The target is a pathogenicity island protein from Aerococcus.

Target sequence: MSNQRLIKNEIANKLKELNHLSFCDIEDIFERFEFDFIKVGTGISFPSNPNVILWTGWNSEATTLLVEVIGEYQLSFKSTEKIVYMVDGKVLPMPLARGFEYPYKTEHWLPTIIVPA

Starting minibinder sequence: MSEEEIEELRREAAEYSREFMEEQEEYVESLRKEGDEVVIRYKDGRVIRRPIKREAGLVALAILLAYKFPEDFEELLSKSPAAQAKLREFLRRR

Folding the sequences together gives this model.
Amino acid sequence: MSNQRLIKNEIANKLKELNHLSFCDIEDIFERFEFDFIKVGTGISFPSNPNVILWTGWNSEATTLLVEVIGEYQLSFKSTEKIVYMVDGKVLPMPLARGFEYPYKTEHWLPTIIVPA
Amino acid sequence: MSEEEIEELRREAAEYSREFMEEQEEYVESLRKEGDEVVIRYKDGRVIRRPIKREAGLVALAILLAYKFPEDFEELLSKSPAAQAKLREFLRRR
Repeated sequence: MSNQRLIKNEIANKLKELNHLSFCDIEDIFERFEFDFIKVGTGISFPSNPNVILWTGWNSEATTLLVEVIGEYQLSFKSTEKIVYMVDGKVLPMPLARGFEYPYKTEHWLPTIIVPA
Repeated sequence: MSEEEIEELRREAAEYSREFMEEQEEYVESLRKEGDEVVIRYKDGRVIRRPIKREAGLVALAILLAYKFPEDFEELLSKSPAAQAKLREFLRRR
């Protein structure tokens, strides 16, 4: 079984356990499987709204893996509050977004969790 | 650690969370460590549970408790020498 398949299985298992995942939860999984996910200066934006930033610092392999997991397990993004990420210990240094569809002219962070659809 | 030392540490830590927690007071009811999780209770009744995964998570929890929840701050530090040590290290570097 490939390392990426093992990582996807673990993401699904953790989602069953917690009923939601933060990006920090997924980074912990990447680290446990020694998966190289880091690329400084990158962002994951909401589709069709490039100034709404969901997370940063992932390389293309990690982002693709997440997109595949979301599709394979019928997951979705849900907005959450900054305090969730403060408790996780990692926040983004940019203004907060009001929602996925607000048309900002500069980058804004929408704290986001991954949930079952 | 004496009550006085804990209170001094709390005041220092609260500097880091004051503005954020003042903004959160409108909708956050409580923030507590329960076992290996942080439980966030909102005034509207929502509850979110977050696993404590890293030493950084304990420091973040302590900083968040320091401003609004002094009794919970004291309880966390009295039960966790690791949290005390890491919080002191964090504050010293700043």

Every structure and binding effect described here is computed rather than measured.

## Design 1

Problem: Binder Lys53, in a loop, forms salt bridges with target Asp25 and Asp28, while Leu64 in the binder's helix 2 rests on target Met86 and Val87. Is Lys53Ala+Leu64Gly neutral for predicted binding?

Solution: No, it is highly detrimental, and the start remains the parent sequence. No reliable bound arrangement emerges. Lost charge pairing, lost hydrophobic contact and a helix loosened by glycine could all contribute.

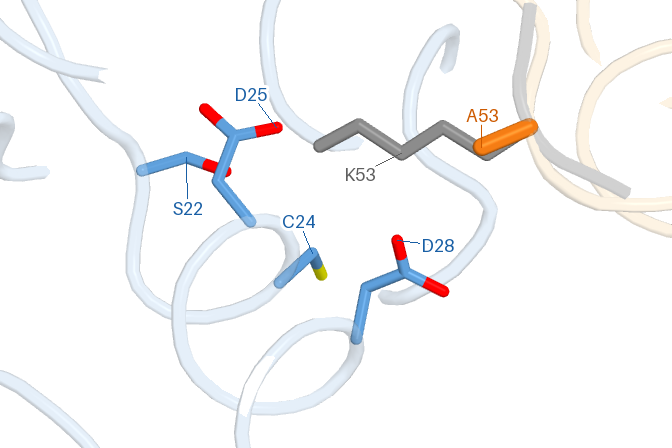
Lys53Ala is shown with target Ser22, Cys24, Asp25 and Asp28, with the old side chain gray, the new one orange and target residues blue. These views use one predicted model apiece and draw its polar contacts as dashes; a bond that most other predictions lack is treated as absent in the text.

## Design 2

Problem: Binder Glu8 in helix 1 has no lasting target contact, and Ala60 in helix 2 only grazes target Met86 and Val87. Does Glu8Arg+Ala60Gln improve predicted binding, or is it a liability?

Solution: It improves predicted binding, and both swaps enter the parent sequence. Arg8 still finds no partner, but Gln60 lies against target Met86 and Gly89. Its longer reach may help, though neither swap is tested alone.

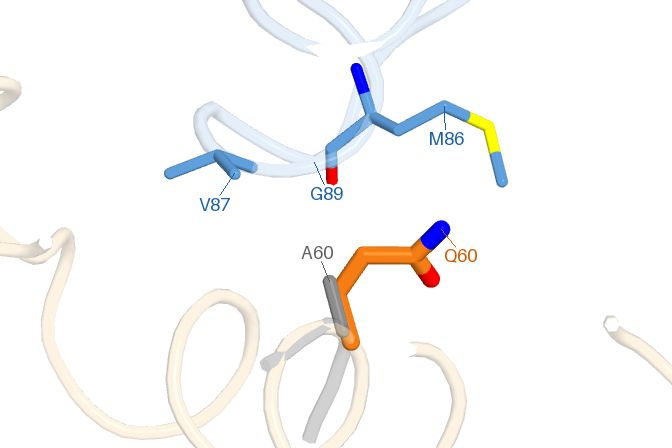
Ala60Gln is shown with target Met86, Val87 and Gly89.

## Design 3

Problem: Binder Phe20 in helix 1 covers target Lys82, Ile83 and Met86, and Arg46 in strand 3 pairs with target Glu81. After Phe20Val+Arg46Lys, is the binder predicted to bind more or less avidly?

Solution: Far less avidly, so neither swap stays. Val20 keeps only target Met86, and Lys46 loses the salt bridge. Both side chains may be too short to reach their former partners.

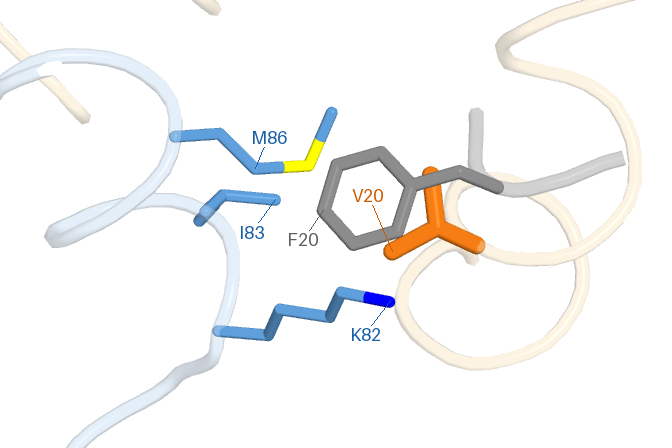
Phe20Val is shown with target Lys82, Ile83 and Met86.

## Design 4

Problem: Binder Phe20 still sits against target Lys82, Ile83 and Met86. Is Phe20Asp a neutral change as far as modelled binding goes?

Solution: No, it is beneficial, and it is carried forward. Asp20 forms a salt bridge with target Lys82 and still touches Met86. Binder Met21 now meets target Met86, and binder Gln24 hydrogen-bonds to the backbone of target Ile83. A complementary charge apparently suits this spot better than an aromatic ring.

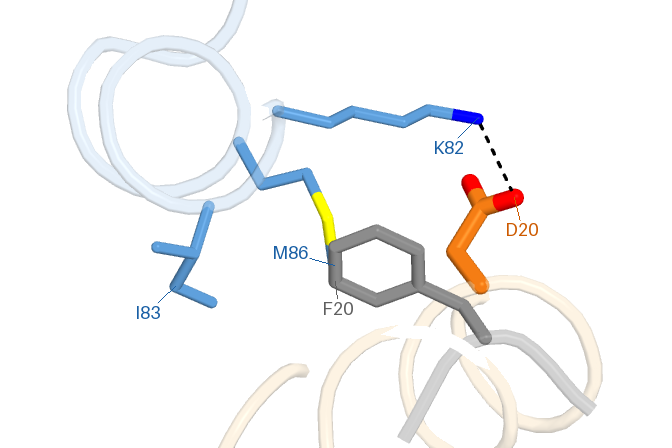
Phe20Asp is shown with target Lys82, Ile83 and Met86.

## Design 5

Problem: Binder Leu31 in strand 1 touches target Ile83. Binder Gln60 contacts target Met86 and Gly89, hydrogen-bonding to the Met86 backbone. Does Leu31Ile+Gln60Ala improve computed binding, or is it a liability?

Solution: It is a liability, and the parent sequence stands. Ile31 loses its contact, while Ala60 keeps only some packing against target Met86. Leucine's shape and glutamine's amide may both matter.

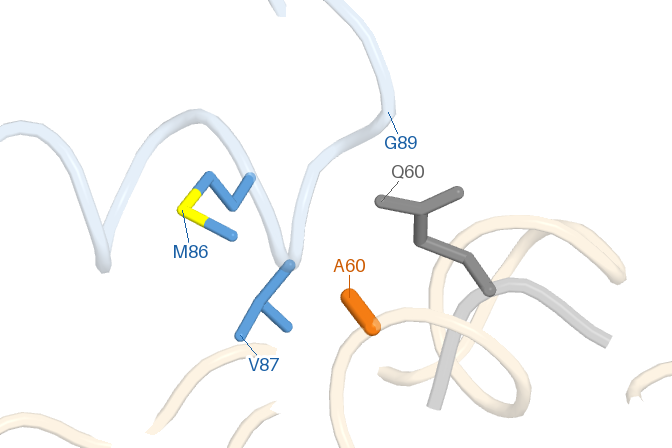
Gln60Ala is shown with target Met86, Val87 and Gly89.

## Design 6

Problem: Binder Tyr27 in helix 1 has no consistent target partner. After Tyr27Lys, is the binder expected to bind more or less avidly?

Solution: Less avidly, so Tyr27 stays. Lys27 reaches target Glu81, but binder Arg54 loses its salt bridge to target Asp28. The added contact seemingly fails to repay the disturbance elsewhere.

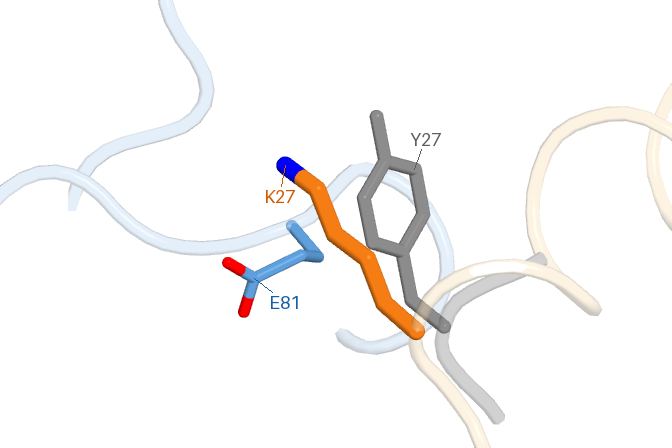
Tyr27Lys is shown with target Glu81.

## Design 7

Problem: Binder Asp20 pairs with target Lys82. Binder Arg50 in strand 3 forms salt bridges with target Asp25 and Asp88, hydrogen-bonds to His20 and Ser22, and lies over Val84 and Val87. Is Asp20Asn+Arg50Gln neutral for predicted binding?

Solution: No, it is very detrimental and is discarded. Asn20 hydrogen-bonds to target Lys82, and Gln50 to target His20 and Asp88, but both positions lose their salt bridges. Neutral amides appear to be poor substitutes for charge at one or both sites.

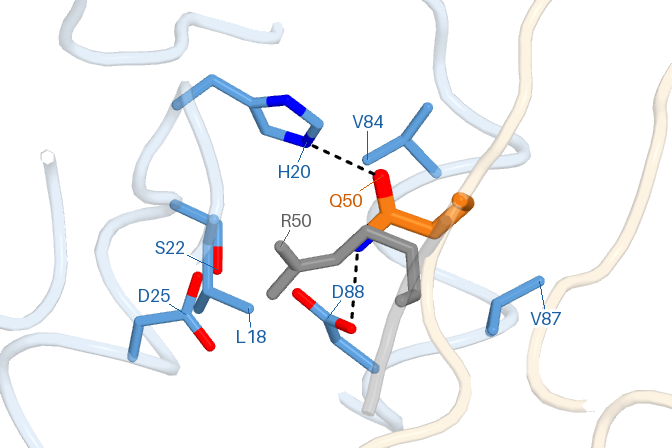
Arg50Gln is shown with target residues including His20, Ser22, Asp25 and Asp88.

## Design 8

Problem: Binder Leu31 meets target Ile83, and Ile48 in strand 3 meets target Val84. Does Leu31Tyr+Ile48Tyr improve modelled binding, or is it a liability?

Solution: It is a severe liability, and both swaps are dropped. The binder cannot be placed on the target with confidence. Two bulky rings may crowd a surface that accommodates smaller aliphatic side chains.

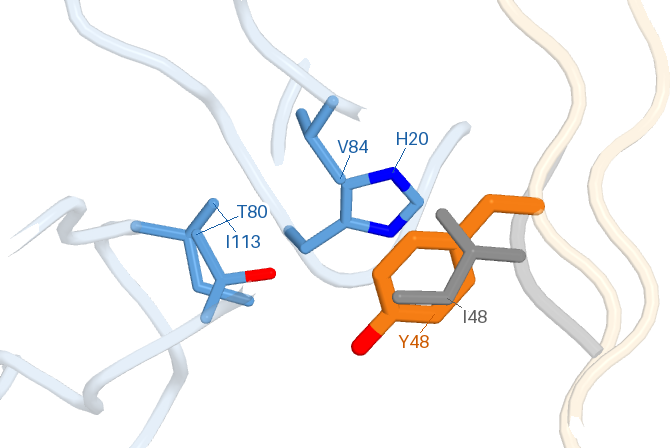
Ile48Tyr is shown with target His20, Thr80, Val84 and Ile113.

## Design 9

Problem: Binder Tyr42 in strand 2 touches target Glu81 and Ile83 and hydrogen-bonds to the former. Binder Ala56 in helix 2 has no lasting target contact. After Tyr42Phe+Ala56Glu, is the binder predicted to bind more or less avidly?

Solution: More avidly, and this becomes the parent sequence. Phe42 keeps the packing without the hydrogen bond, and Glu56 stays unengaged. Binder Glu23 gains a salt bridge to target Lys82, and binder Arg46 settles against target Glu81. The hydroxyl looks dispensable, but either swap could account for the gain.

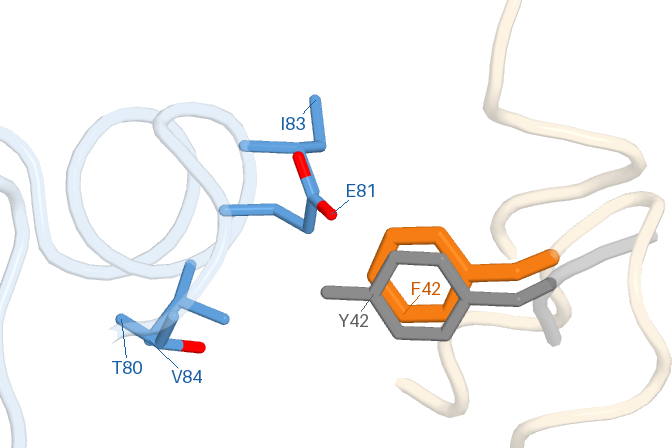
Tyr42Phe is shown with target Thr80, Glu81, Ile83 and Val84.

## Design 10

Problem: Binder Arg50 links target His20, Ser22, Asp25 and Asp88 while covering Val84 and Val87. Is Arg50Tyr neutral for computed binding?

Solution: No, it is strongly detrimental, so arginine stays. Tyr50 hydrogen-bonds to target Ser22, Asp25 and Asp88, but the salt bridges and the Val87 contact disappear. The two target carboxylates probably favor a positive charge that tyrosine cannot supply.

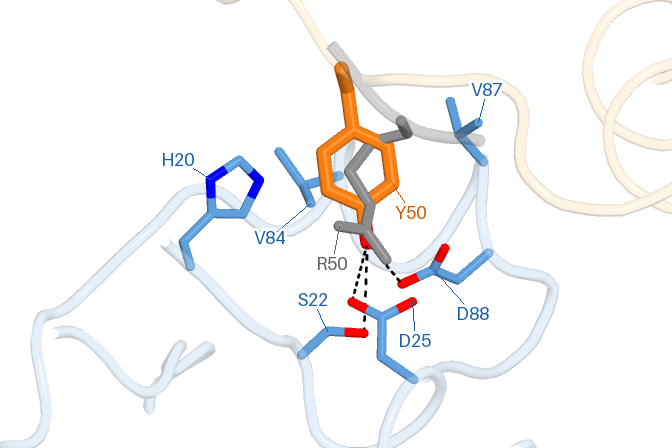
Arg50Tyr is shown with target His20, Ser22, Asp25, Val84, Val87 and Asp88.

## Design 11

Problem: Binder Tyr27 lacks a regular target partner, while binder Leu64 rests on target Met86 and Val87. Does Tyr27Lys+Leu64His improve predicted binding, or is it a liability?

Solution: It is a major liability and is set aside. Lys27 forms a salt bridge with target Glu81, but His64 loses hold of the target. Polar histidine likely suits this hydrophobic patch poorly, although Tyr27Lys is already unfavorable alone.

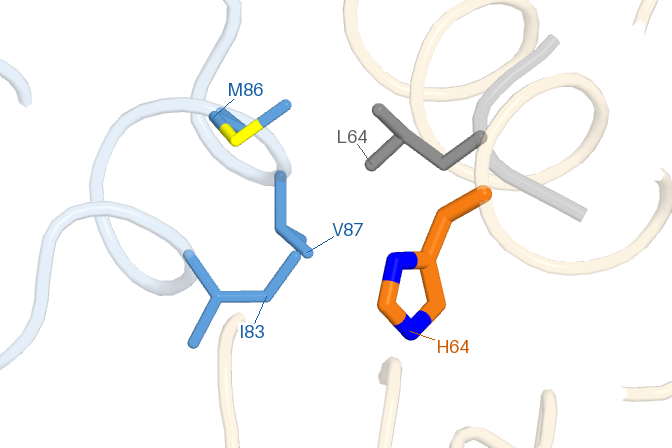
Leu64His is shown with target Ile83, Met86 and Val87.

## Design 12

Problem: Binder Asp20 pairs with target Lys82, and Ile40 in strand 2 spans target Ile83, Val84 and Val87. After Asp20Tyr+Ile40Leu, is the binder expected to bind more or less avidly?

Solution: Much less avidly, so the parent sequence holds. Tyr20 contacts target Lys82, Ile83 and Met86 and hydrogen-bonds to the Ile83 backbone, but offers no salt bridge. Leu40 retains only target Ile83. Lost charge, altered branching or both may be responsible.

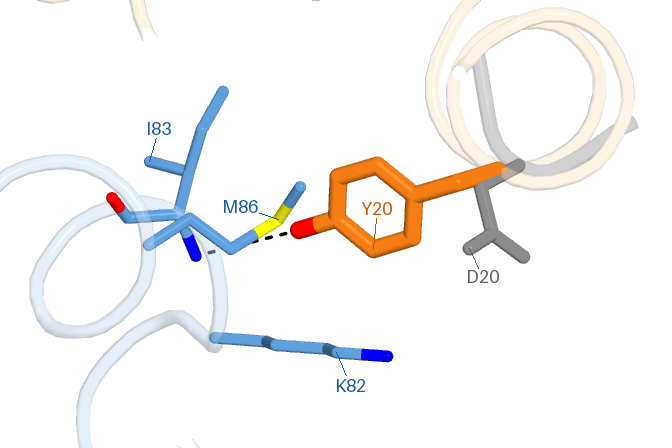
Asp20Tyr is shown with target Lys82, Ile83 and Met86, with the old binder overlaid on the new pose.

## Design 13

Problem: Binder Leu61 in helix 2 makes no sustained contact with the target. Is Leu61Val neutral as far as predicted binding goes?

Solution: No, it is highly detrimental and is not kept. Val61 makes no such contact either, so the contacts do not explain the result. Valine, smaller and less suited to helices, might unsettle the binder's own fold.

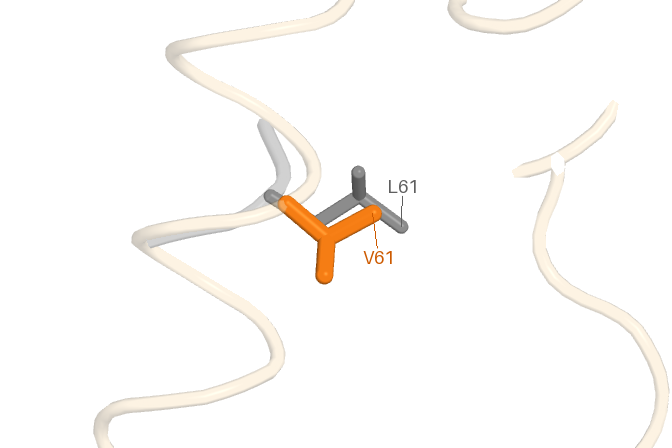
Leu61Val is shown, with no target residue near enough to draw.

## Design 14

Problem: Binder Pro51 in strand 3 leans on target Leu18. Does Pro51Ala improve modelled binding, or is it a liability?

Solution: It is a large liability, so proline remains. Ala51 loses target Leu18. Binder Arg54 gains a salt bridge to target Glu31, but binder Glu23 loses its own to target Lys82. Proline's ring plausibly supplies both hydrophobic contact and backbone rigidity.

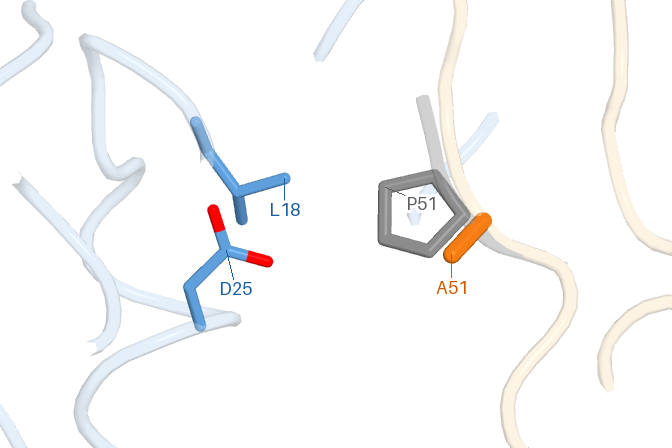
Pro51Ala is shown with target Leu18 and Asp25.

## Design 15

Problem: Binder Gln24 in helix 1 lies against target Ile83 and Met86. Binder Gln60 touches target Gly89 and hydrogen-bonds to the Met86 backbone. After Gln24Ser+Gln60Ala, is the binder predicted to bind more or less avidly?

Solution: Far less avidly, and both glutamines stay. Ser24 only brushes target Ile83, and Ala60 skims target Met86, Val87 and Gly89. The shorter side chains probably leave gaps, though their separate costs are unknown.

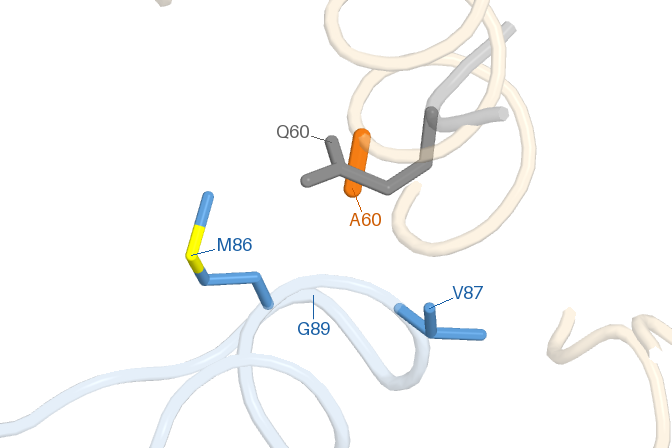
Gln60Ala is shown beside target Met86, Val87 and Gly89.

## Design 16

Problem: Binder Ala14 in helix 1 has no stable target contact, while binder Gln24 meets target Ile83 and Met86. Is Ala14Ile+Gln24Ser neutral for computed binding?

Solution: No, it is very detrimental, leaving the parent sequence unchanged. Ile14 finds no target partner, and Ser24 again scarcely reaches target Ile83. Two poor designs sharing Gln24Ser suggest that length matters here, but neither isolates that swap.

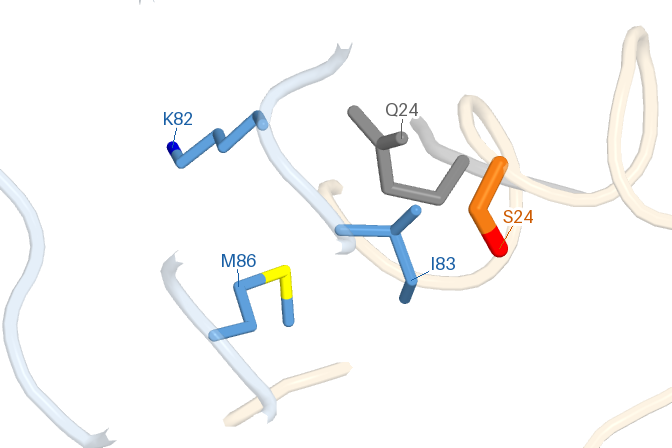
Gln24Ser is shown with target Lys82, Ile83 and Met86.

## Design 17

Problem: Binder Met21 in helix 1 touches target Ile83 and Met86, and binder Ile40 covers target Ile83, Val84 and Val87. Does Met21Val+Ile40Thr improve predicted binding, or is it a liability?

Solution: It is a serious liability, and neither swap is kept. Val21 loses both contacts, and Thr40 holds only target Ile83. Shrinking both side chains and making one polar likely leaves this hydrophobic surface poorly covered.

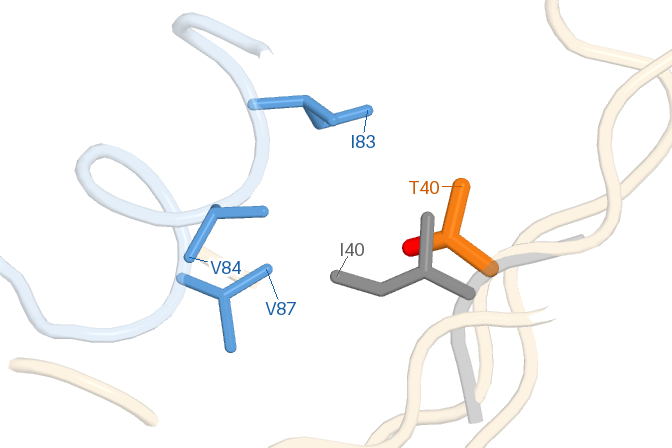
Ile40Thr is shown with target Ile83, Val84 and Val87.

## What the predictions favor

The best overall is design 9, which carries Glu8Arg+Phe20Asp+Tyr42Phe+Ala56Glu+Ala60Gln. It is predicted to bind far better than the start, with a confidently modelled interface.

Final sequence: MSEEEIERLRREAAEYSREDMEEQEEYVESLRKEGDEVVIRFKDGRVIRRPIKREEGLVQLAILLAYKFPEDFEELLSKSPAAQAKLREFLRRR

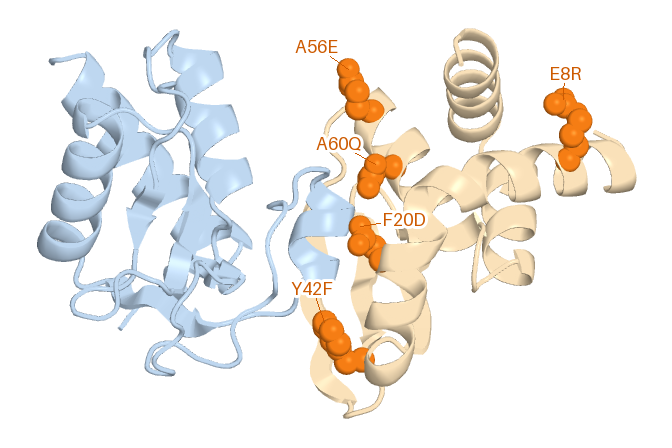
The whole final complex is shown with the target pale blue, the binder pale orange and side chains that differ from the start as orange spheres.

The predictions favor close coverage of the hydrophobic patch formed by the target's helical Ile83, Val84, Met86 and Val87. Binder Met21, Val28, Leu31, Val38, Ile40, Phe42, Ile48 and Leu64 supply the nonpolar side chains, while Pro51 covers target Leu18. Long glutamines seem to suit binder positions 24 and 60, the latter reaching the backbone of target Met86.

Around this patch, they favor complementary charge, most clearly binder Asp20 facing target Lys82 and binder Arg50 between target Asp25 and Asp88. Binder Glu23, Arg46 and Arg54 add salt bridges to target Lys82, Glu81 and Asp28, respectively.

Single swaps argue against lysine at binder position 27, tyrosine at 50, alanine at 51 and valine at 61, even though the last lies off the interface. Paired swaps warn, less specifically, against neutralizing the charged anchors and against making the hydrophobic contacts smaller, bulkier, differently branched or more polar.